# Fitting a minibinder to an ArsR family regulator

The binder covered a surface where helices of the target lay beside a pair of strands and their connecting loop. The helical part was rich in serine and glutamine, while the strands offered a mixture of nonpolar, polar and charged side chains. The target was an ArsR family transcriptional regulator from the Rhizobium/Agrobacterium group, and the binder was a helical protein of 74 residues.

Target sequence: MSLSHSRRNQFVRLSSELLDAMANAQRLAILSILIGEEISVGSLSKRIGLSQSALSQHLSRLRSAGLVVTRRDAQTIYYRCEDSGVKQLVATLSELFPSKTPPASFGV

Starting binder: SIEEVIDKYIDEVVEFLKRKGVDLKNPDEKDEDVQDGFAYIVMMLQEELETEFDEDEFEYILKLYLEKLRERGQ

The predicted pose of the binder on its target:
Amino acid sequence: MSLSHSRRNQFVRLSSELLDAMANAQRLAILSILIGEEISVGSLSKRIGLSQSALSQHLSRLRSAGLVVTRRDAQTIYYRCEDSGVKQLVATLSELFPSKTPPASFGV
Amino acid sequence: SIEEVIDKYIDEVVEFLKRKGVDLKNPDEKDEDVQDGFAYIVMMLQEELETEFDEDEFEYILKLYLEKLRERGQ
Repeated sequence: MSLSHSRRNQFVRLSSELLDAMANAQRLAILSILIGEEISVGSLSKRIGLSQSALSQHLSRLRSAGLVVTRRDAQTIYYRCEDSGVKQLVATLSELFPSKTPPASFGV
Repeated sequence: SIEEVIDKYIDEVVEFLKRKGVDLKNPDEKDEDVQDGFAYIVMMLQEELETEFDEDEFEYILKLYLEKLRERGQ
């Protein structure tokens, strides 16, 4: 197997996995918040308006995809997104849809 | 088991919630501190059991978490 075939297969697989993880309205909204700030699960739940079980499922999916990382401070779990692919895709999507309502995830 | 891990960590969460002034007799699912406690329990479960959970399993874990909080609030 040549290196170019191996790299092409890896590209297709990794790209597909990234897009699958992002192809959900709630996960895209969550990522849009998490690329801009580190936030506790409780605060994120309140901002997004999801039940605890639904938010936990989405965060688990994103964590398994390697798109978010956590930090523990005692009994508080903070999430953030440092993934450059997510940041670039969200930026591109924002350029494609600039006339829409500002996402709540970018509020002050 | 899920229950054994929750039992291992639940008292830490109870202490955390008491410091935040949460009423354990009637824990509110929408309370941010109750939600932070749940997220802590989920993380301990995922680390100790080395597994991910589906939505039905998260619902079960949430119900059990709330029950164990109420028990400690009696």

Every structure here was predicted, and every binding outcome was inferred from those structures, not measured. Each mutant was built on and compared with the current lead, the best design up to that point. All mutations were in the binder, and target residues are always marked as such.

## The serine-rich helix and the loop between the strands

Phe58→His, in the binder's third helix, was expected to help binding. Phenylalanine had rested against target Ser53, Ser56, Gln57 and Ser60. Histidine kept all but the last and added a hydrogen bond to target Ser56, suggesting that a ring with polar nitrogens suited this hydroxyl-rich surface. Elsewhere, Phe38 met target Ser56 and Met44 met target Arg72, while Glu52 lost its hydrogen bond to target Ser60. This mutant became the current lead.

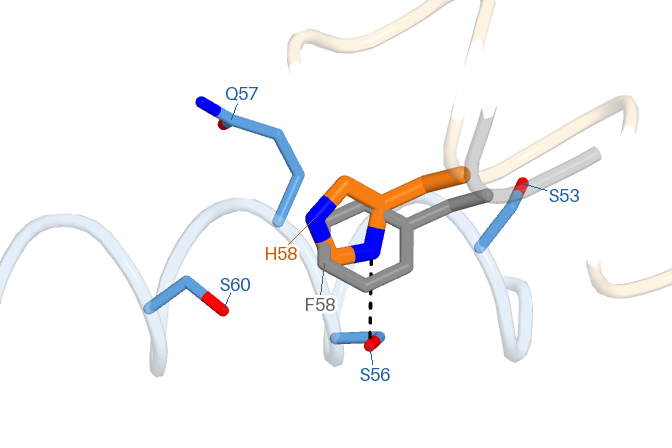
Phe58→His, with the old side chain in gray, the new one in orange, and target Ser53, Ser56, Gln57 and Ser60 in blue. Dashes in these pictures mark polar contacts in a single prediction; only those that persist from model to model count as bonds in the text.

The combination Phe16→Asn + Tyr40→Thr + Glu55→Gln was expected to hurt. Tyr40, in the second helix, had covered target Arg72, Gln75 and Ile77, whereas threonine reached only target Gln75, hydrogen bonding to its backbone. Asn16 still touched that same loop residue, and Gln55 gained a hydrogen bond to target Ser53. The new bonds may not have repaid the loss of aromatic surface, but no single mutation could be blamed.

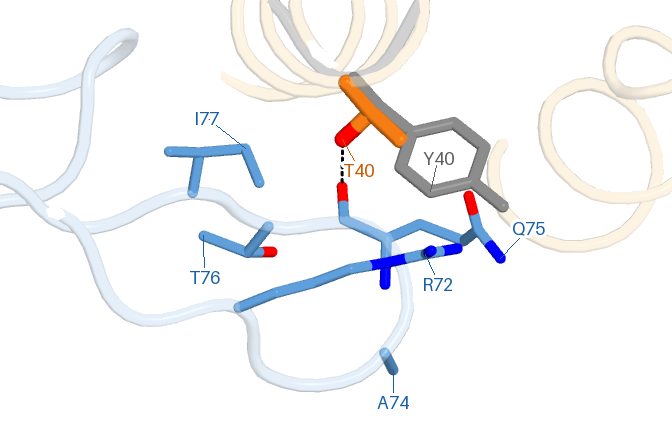
Tyr40→Thr beside target Arg72, Gln75 and Ile77.

Leu45→Ala was also expected to hurt. Neither side chain at this second-helix position made lasting contact with the target, so the contacts offered no explanation. Leucine may have supported the binder's own fold.

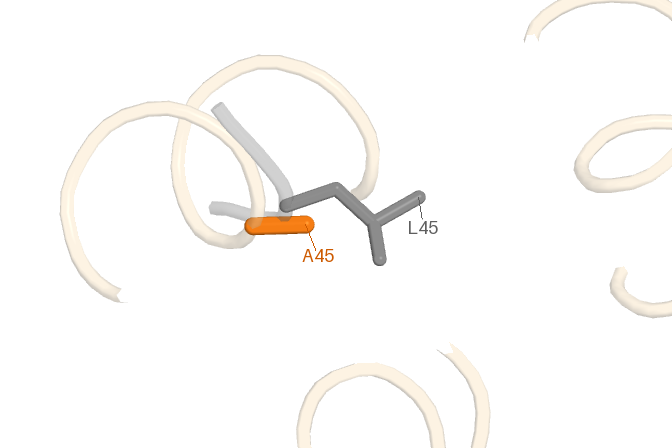
Leu45→Ala, with no target residue near enough to be drawn.

For Gln46→Glu, the prediction was that it would help. Glutamine, in the second helix, had hydrogen bonded to target Ser60 and Arg63. Glutamate kept the bond to the serine and formed a salt bridge with the arginine. Because the two side chains are nearly identical in shape, the complementary charge was the likely cause. Glu55 also settled against target Ala54, and Met44 left target Arg72. Glu46 joined His58 in the current lead.

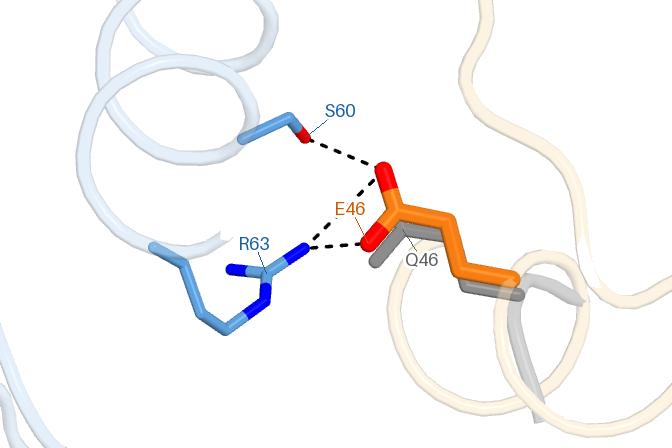
Gln46→Glu with target Ser60 and Arg63.

## The second and third helices of the binder

Together, Tyr9→His + Gln35→Ala + Gly37→Ala were expected to help. Gln35 had hydrogen bonded to target Ser45 and Gln52, and alanine gave up those bonds. Position 37 only grazed target Gln75 before and after, and position 9, in the first helix, had no stable partner on the target. Elsewhere, Glu29 gained packing against target Gln52, as did Ala39 against target Ile77. Alanine favors helices far more than glycine does, so a steadier second helix was plausible, although the effects could not be separated. All three mutations were carried forward.

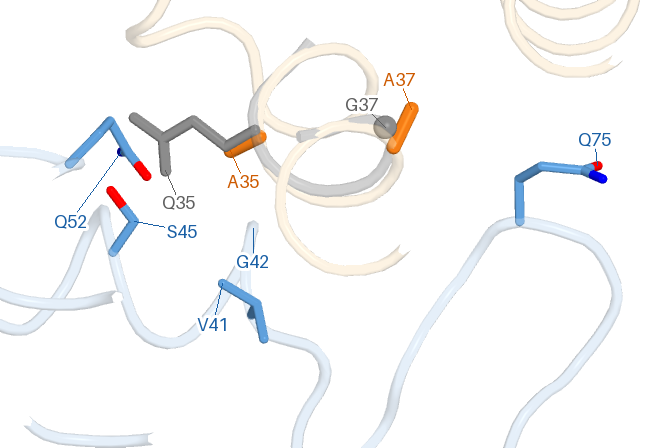
Gln35→Ala + Gly37→Ala near target Val41, Gly42, Ser45, Gln52 and Gln75.

The reversion His58→Phe was expected to hurt. Phenylalanine regained target Ser60 but could not hydrogen bond to target Ser56, and Phe38 lost contact with that serine too. The preference for histidine thus held in a changed background.

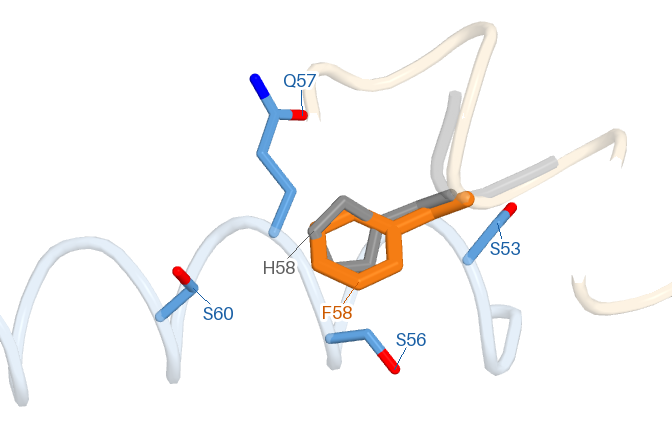
His58→Phe against target Ser53, Ser56, Gln57 and Ser60.

Glu29→Ala + Ala39→Ile + Leu62→Ser was expected to hurt badly. Ala39 had sat against target Val41 and Ile77, and isoleucine extended to target Ser56 and Tyr79 as well. Ala29, in a loop, still touched target Gln52, while Ser62 replaced packing on that glutamine with a hydrogen bond. Asp36, although unchanged, lost its hydrogen bond to target Ser40. Extra bulk at position 39 may have displaced the second helix, but the other mutations could have contributed.

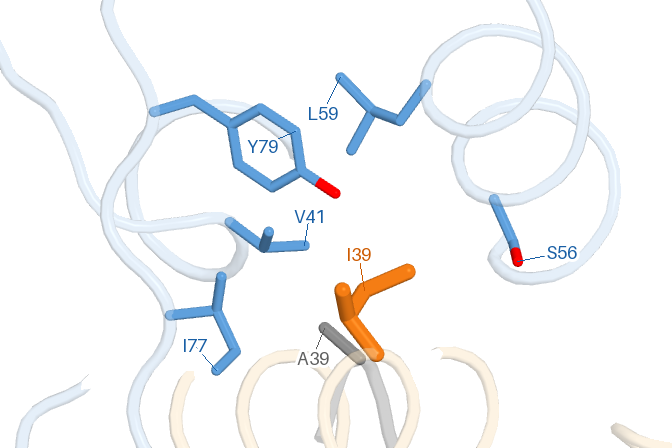
Ala39→Ile among target Val41, Ser56, Leu59, Ile77 and Tyr79.

On its own, Tyr40→Ile was expected to hurt. In the current lead, tyrosine lay against target Gln75 and Ile77, and isoleucine added target Arg72 and Thr76. However, Glu12 lost its hydrogen bond to target Gln75, and Ala39 parted from target Ile77. A branched side chain perhaps fitted less neatly than a flat ring, disturbing its neighbors even as it touched more of the target.

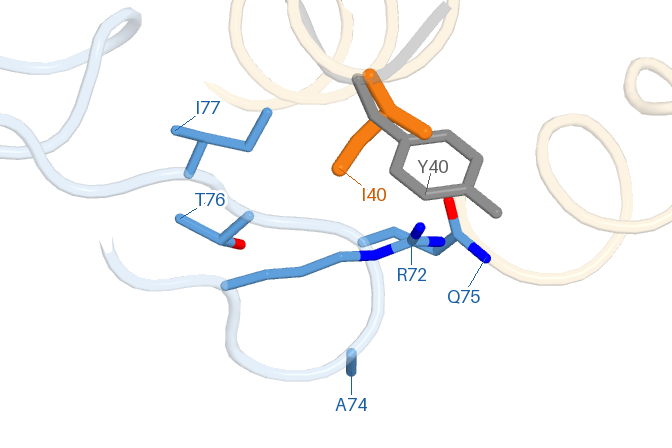
Tyr40→Ile beside target Arg72, Gln75, Thr76 and Ile77.

Predicted binding was hurt severely by Phe16→Leu + Phe38→Tyr + Ala39→Gln. Leu16 stayed on target Gln75, and Tyr38 reached target Gln52 in addition to target Ser56. Gln39 kept alanine's partners and hydrogen bonded to target Ser56 and Tyr79, but Met43 lost target Thr70. Again a larger residue at position 39 coincided with a lost contact along the same helix, which suggested crowding without isolating it as the cause.

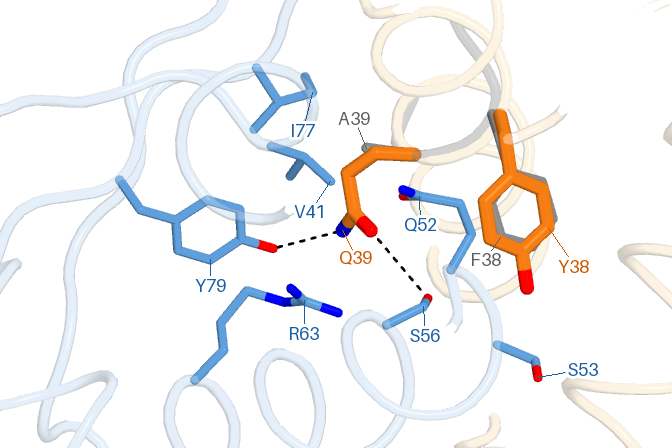
Phe38→Tyr + Ala39→Gln with target Val41, Gln52, Ser56, Ile77 and Tyr79.

## The target's strands and the neighboring helix

Met43→Thr was expected to make little difference, and the current lead was kept. From the second helix, methionine had spanned target Arg63, Thr70 and Ile77, while the shorter threonine touched only the isoleucine. The longer reach was apparently dispensable.

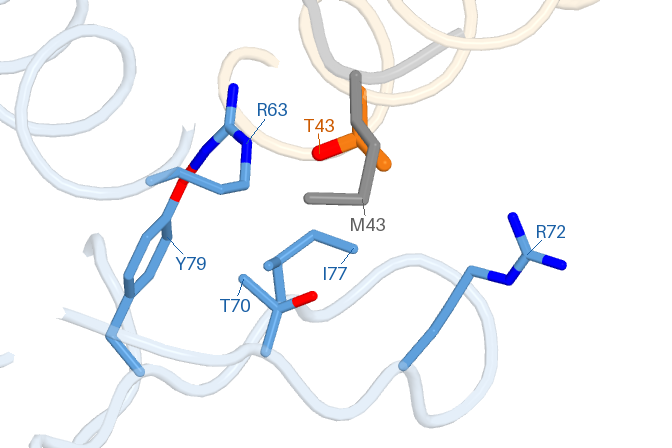
Met43→Thr near target Arg63, Thr70 and Ile77.

In the binder's loop before the third helix, Glu52→Gln was expected neither to help nor to hurt, and it was not retained. Glutamate had touched and hydrogen bonded to target Ser64, and glutamine bonded to target Ser60 instead. Trading one serine for another seemed an even exchange.

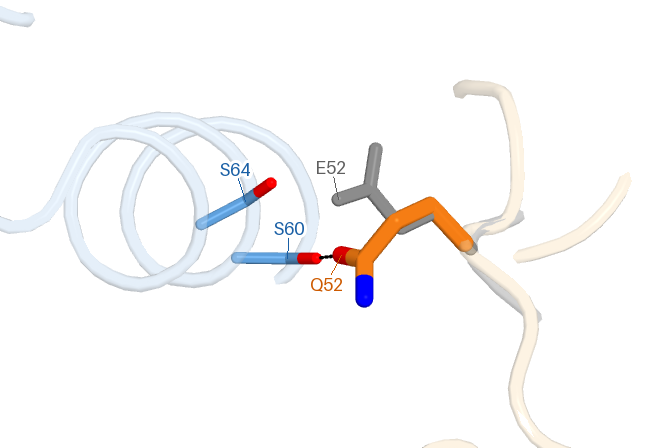
Glu52→Gln with target Ser60 and Ser64.

Enlarging a ring through His58→Trp was expected to hurt. Tryptophan still covered target Ser53, Ser56 and Gln57, but target Ser56 lost both its hydrogen bond from position 58 and its contact with Phe38, just as with phenylalanine. Glu52 also lost its bond to target Ser64. Tryptophan has a ring nitrogen too, so histidine's advantage probably depended on size and geometry as well as polarity.

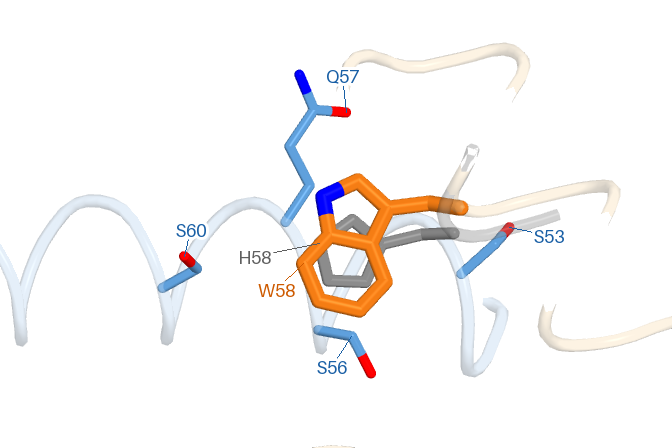
His58→Trp against target Ser53, Ser56, Gln57 and Ser60.

The mutant Phe16→Lys + Val42→Arg + Met43→Gln was expected to hurt binding greatly. Lys16 exchanged packing on target Gln75 for hydrogen bonds to its backbone and to target Thr76. Val42 had only brushed the target, whereas arginine bonded to target Ser56 and Tyr79. Gln43 bonded to target Thr70, and Ala39 lost target Ile77. Polar groups must shed water to enter an interface, and that cost, perhaps with the bulk of arginine, may have outweighed the new bonds.

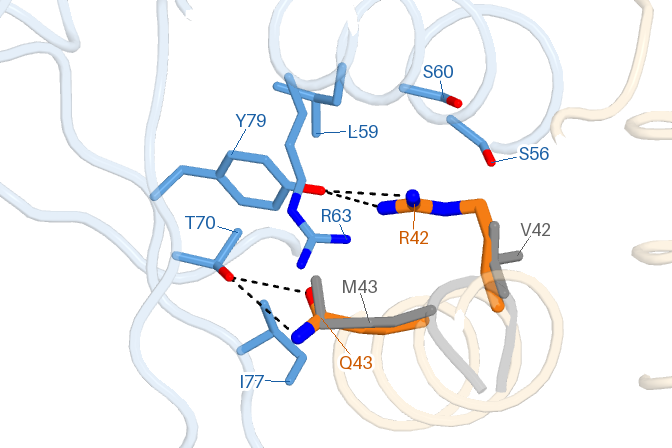
Val42→Arg + Met43→Gln among target Ser56, Arg63, Thr70, Ile77 and Tyr79.

Leu62→Glu, in the third helix, was expected to hurt. Glutamate preserved leucine's contact with target Gln52 and added a hydrogen bond to target Ser53, while Met43 lost target Arg63. The new charge formed no salt bridge, so plain nonpolar packing may have suited this spot better.

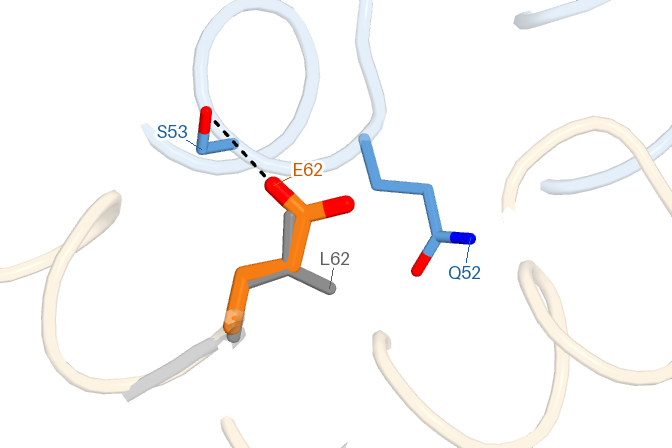
Leu62→Glu beside target Gln52 and Ser53.

## Around the helix that begins at target Val41

Asp36→Tyr was expected to hurt sharply. From the binder's second helix, aspartate had hydrogen bonded to target Ser40 and the backbone of target Val41 and Gly42, while touching target Thr76. The start of a helix exposes backbone NH groups and carries a partial positive charge, a natural setting for a carboxylate. With tyrosine, the binder could not be placed reliably on the target, so no new contacts could be read.

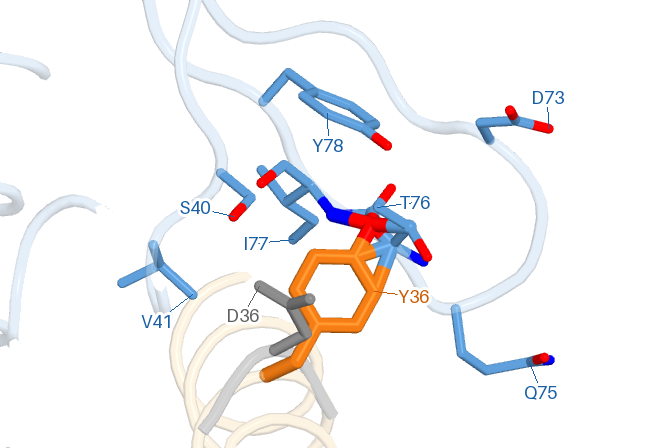
Asp36→Tyr near target Ser40, Val41, Thr76 and Ile77.

The charge reversal Glu32→Lys was expected to leave binding about the same, and it was not carried forward. Glutamate, early in the second helix, had touched target Gly42 and Lys46, and lysine kept only the glycine. The starting design's salt bridge to target Lys46 was already absent from the current lead, which may explain the tolerance.

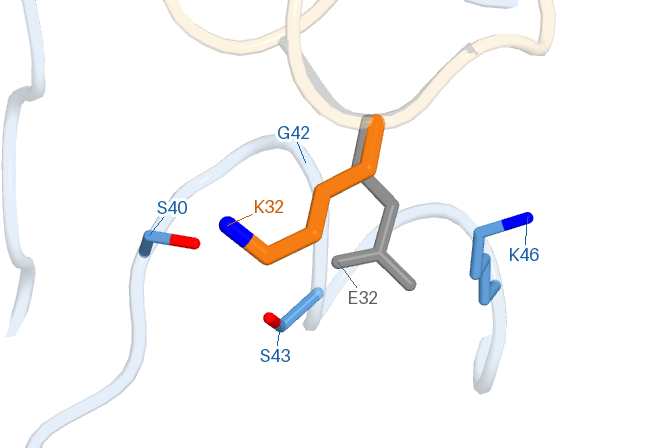
Glu32→Lys with target Ser40, Gly42, Ser43 and Lys46.

With Asp36→Leu, predicted binding was hurt heavily. Leucine is much closer to aspartate in size than tyrosine is, but its side chain cannot accept hydrogen bonds, and the binder's placement was again uncertain. Together, these replacements pointed to the lost carboxylate more than to bulk alone.

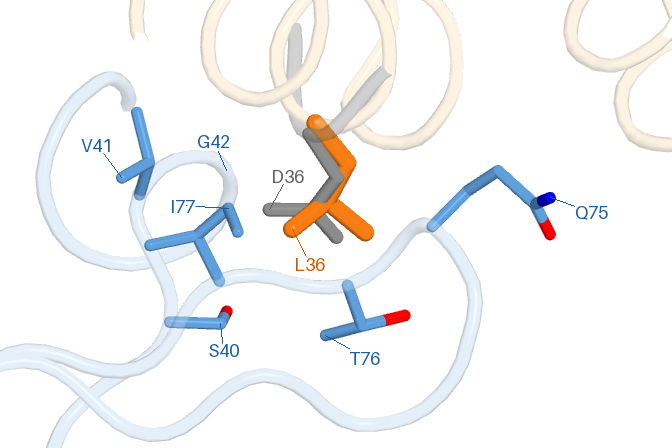
Asp36→Leu near target Ser40, Val41, Gly42 and Thr76.

Glu32→Gly + Ala37→Val + His58→Trp was expected to hurt a great deal. Gly32 scarcely reached target Gly42 and Lys46, and Val37, like alanine, only skimmed target Gln75. Trp58 added target Ser60 but lacked the bond to target Ser56. Phe38 again lost target Ser56 and Glu52 its bond to target Ser64, although Glu59 gained one to target Ser53. Tryptophan alone had been less damaging, so glycine and valine, both poorer helix formers than the residues they replaced, may have deepened the loss.

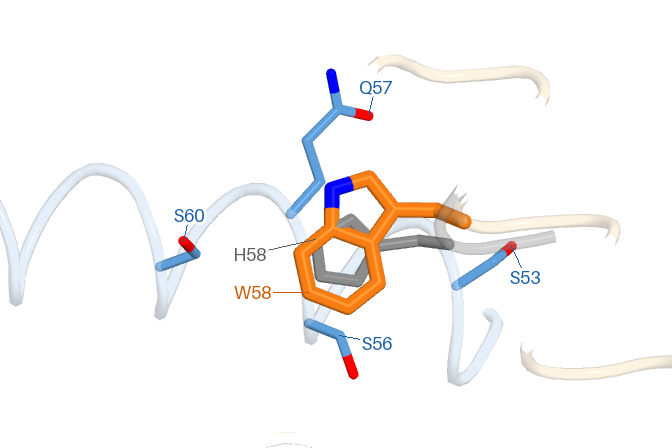
His58→Trp with target Ser53, Ser56, Gln57 and Ser60.

## The whole interface

The best design carried Tyr9→His + Gln35→Ala + Gly37→Ala + Gln46→Glu + Phe58→His, which together were expected to help binding greatly relative to the start.

Final binder: SIEEVIDKHIDEVVEFLKRKGVDLKNPDEKDEDVADAFAYIVMMLEEELETEFDEDEHEYILKLYLEKLRERGQ

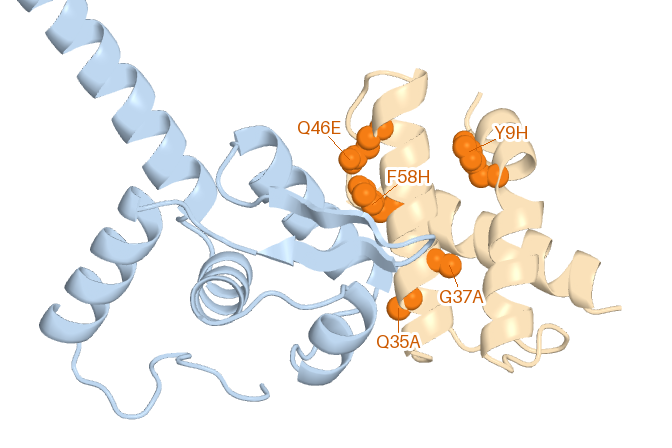
The final complex, with the target in pale blue, the binder in pale orange, and side chains that differ from the start as orange spheres.

Its interface was predicted with confidence. The second helix ran across the target's helices and strands, with Glu47 forming a salt bridge to target Arg72. The third helix lay along the serine-rich helix, and the first reached target Gln75 through Glu12 and Phe16.

Above all, the predictions favored aspartate at binder position 36, facing target Ser40 and the backbone of target Val41 and Gly42. They also favored histidine at 58 to bond with target Ser56, glutamate at 46 to pair with target Arg63, tyrosine at 40 over target Gln75 and Ile77, and leucine at 62 against target Gln52 and at 45 away from the interface. Alanine at 35, 37 and 39 was supported only by combined mutations, while positions 32, 43 and 52 each tolerated the single replacement tried. The predictions argued against replacing Asp36 or enlarging the ring at 58 and, less directly, against crowding position 39, weakening the second helix, or trading nonpolar packing for extra hydrogen bonds.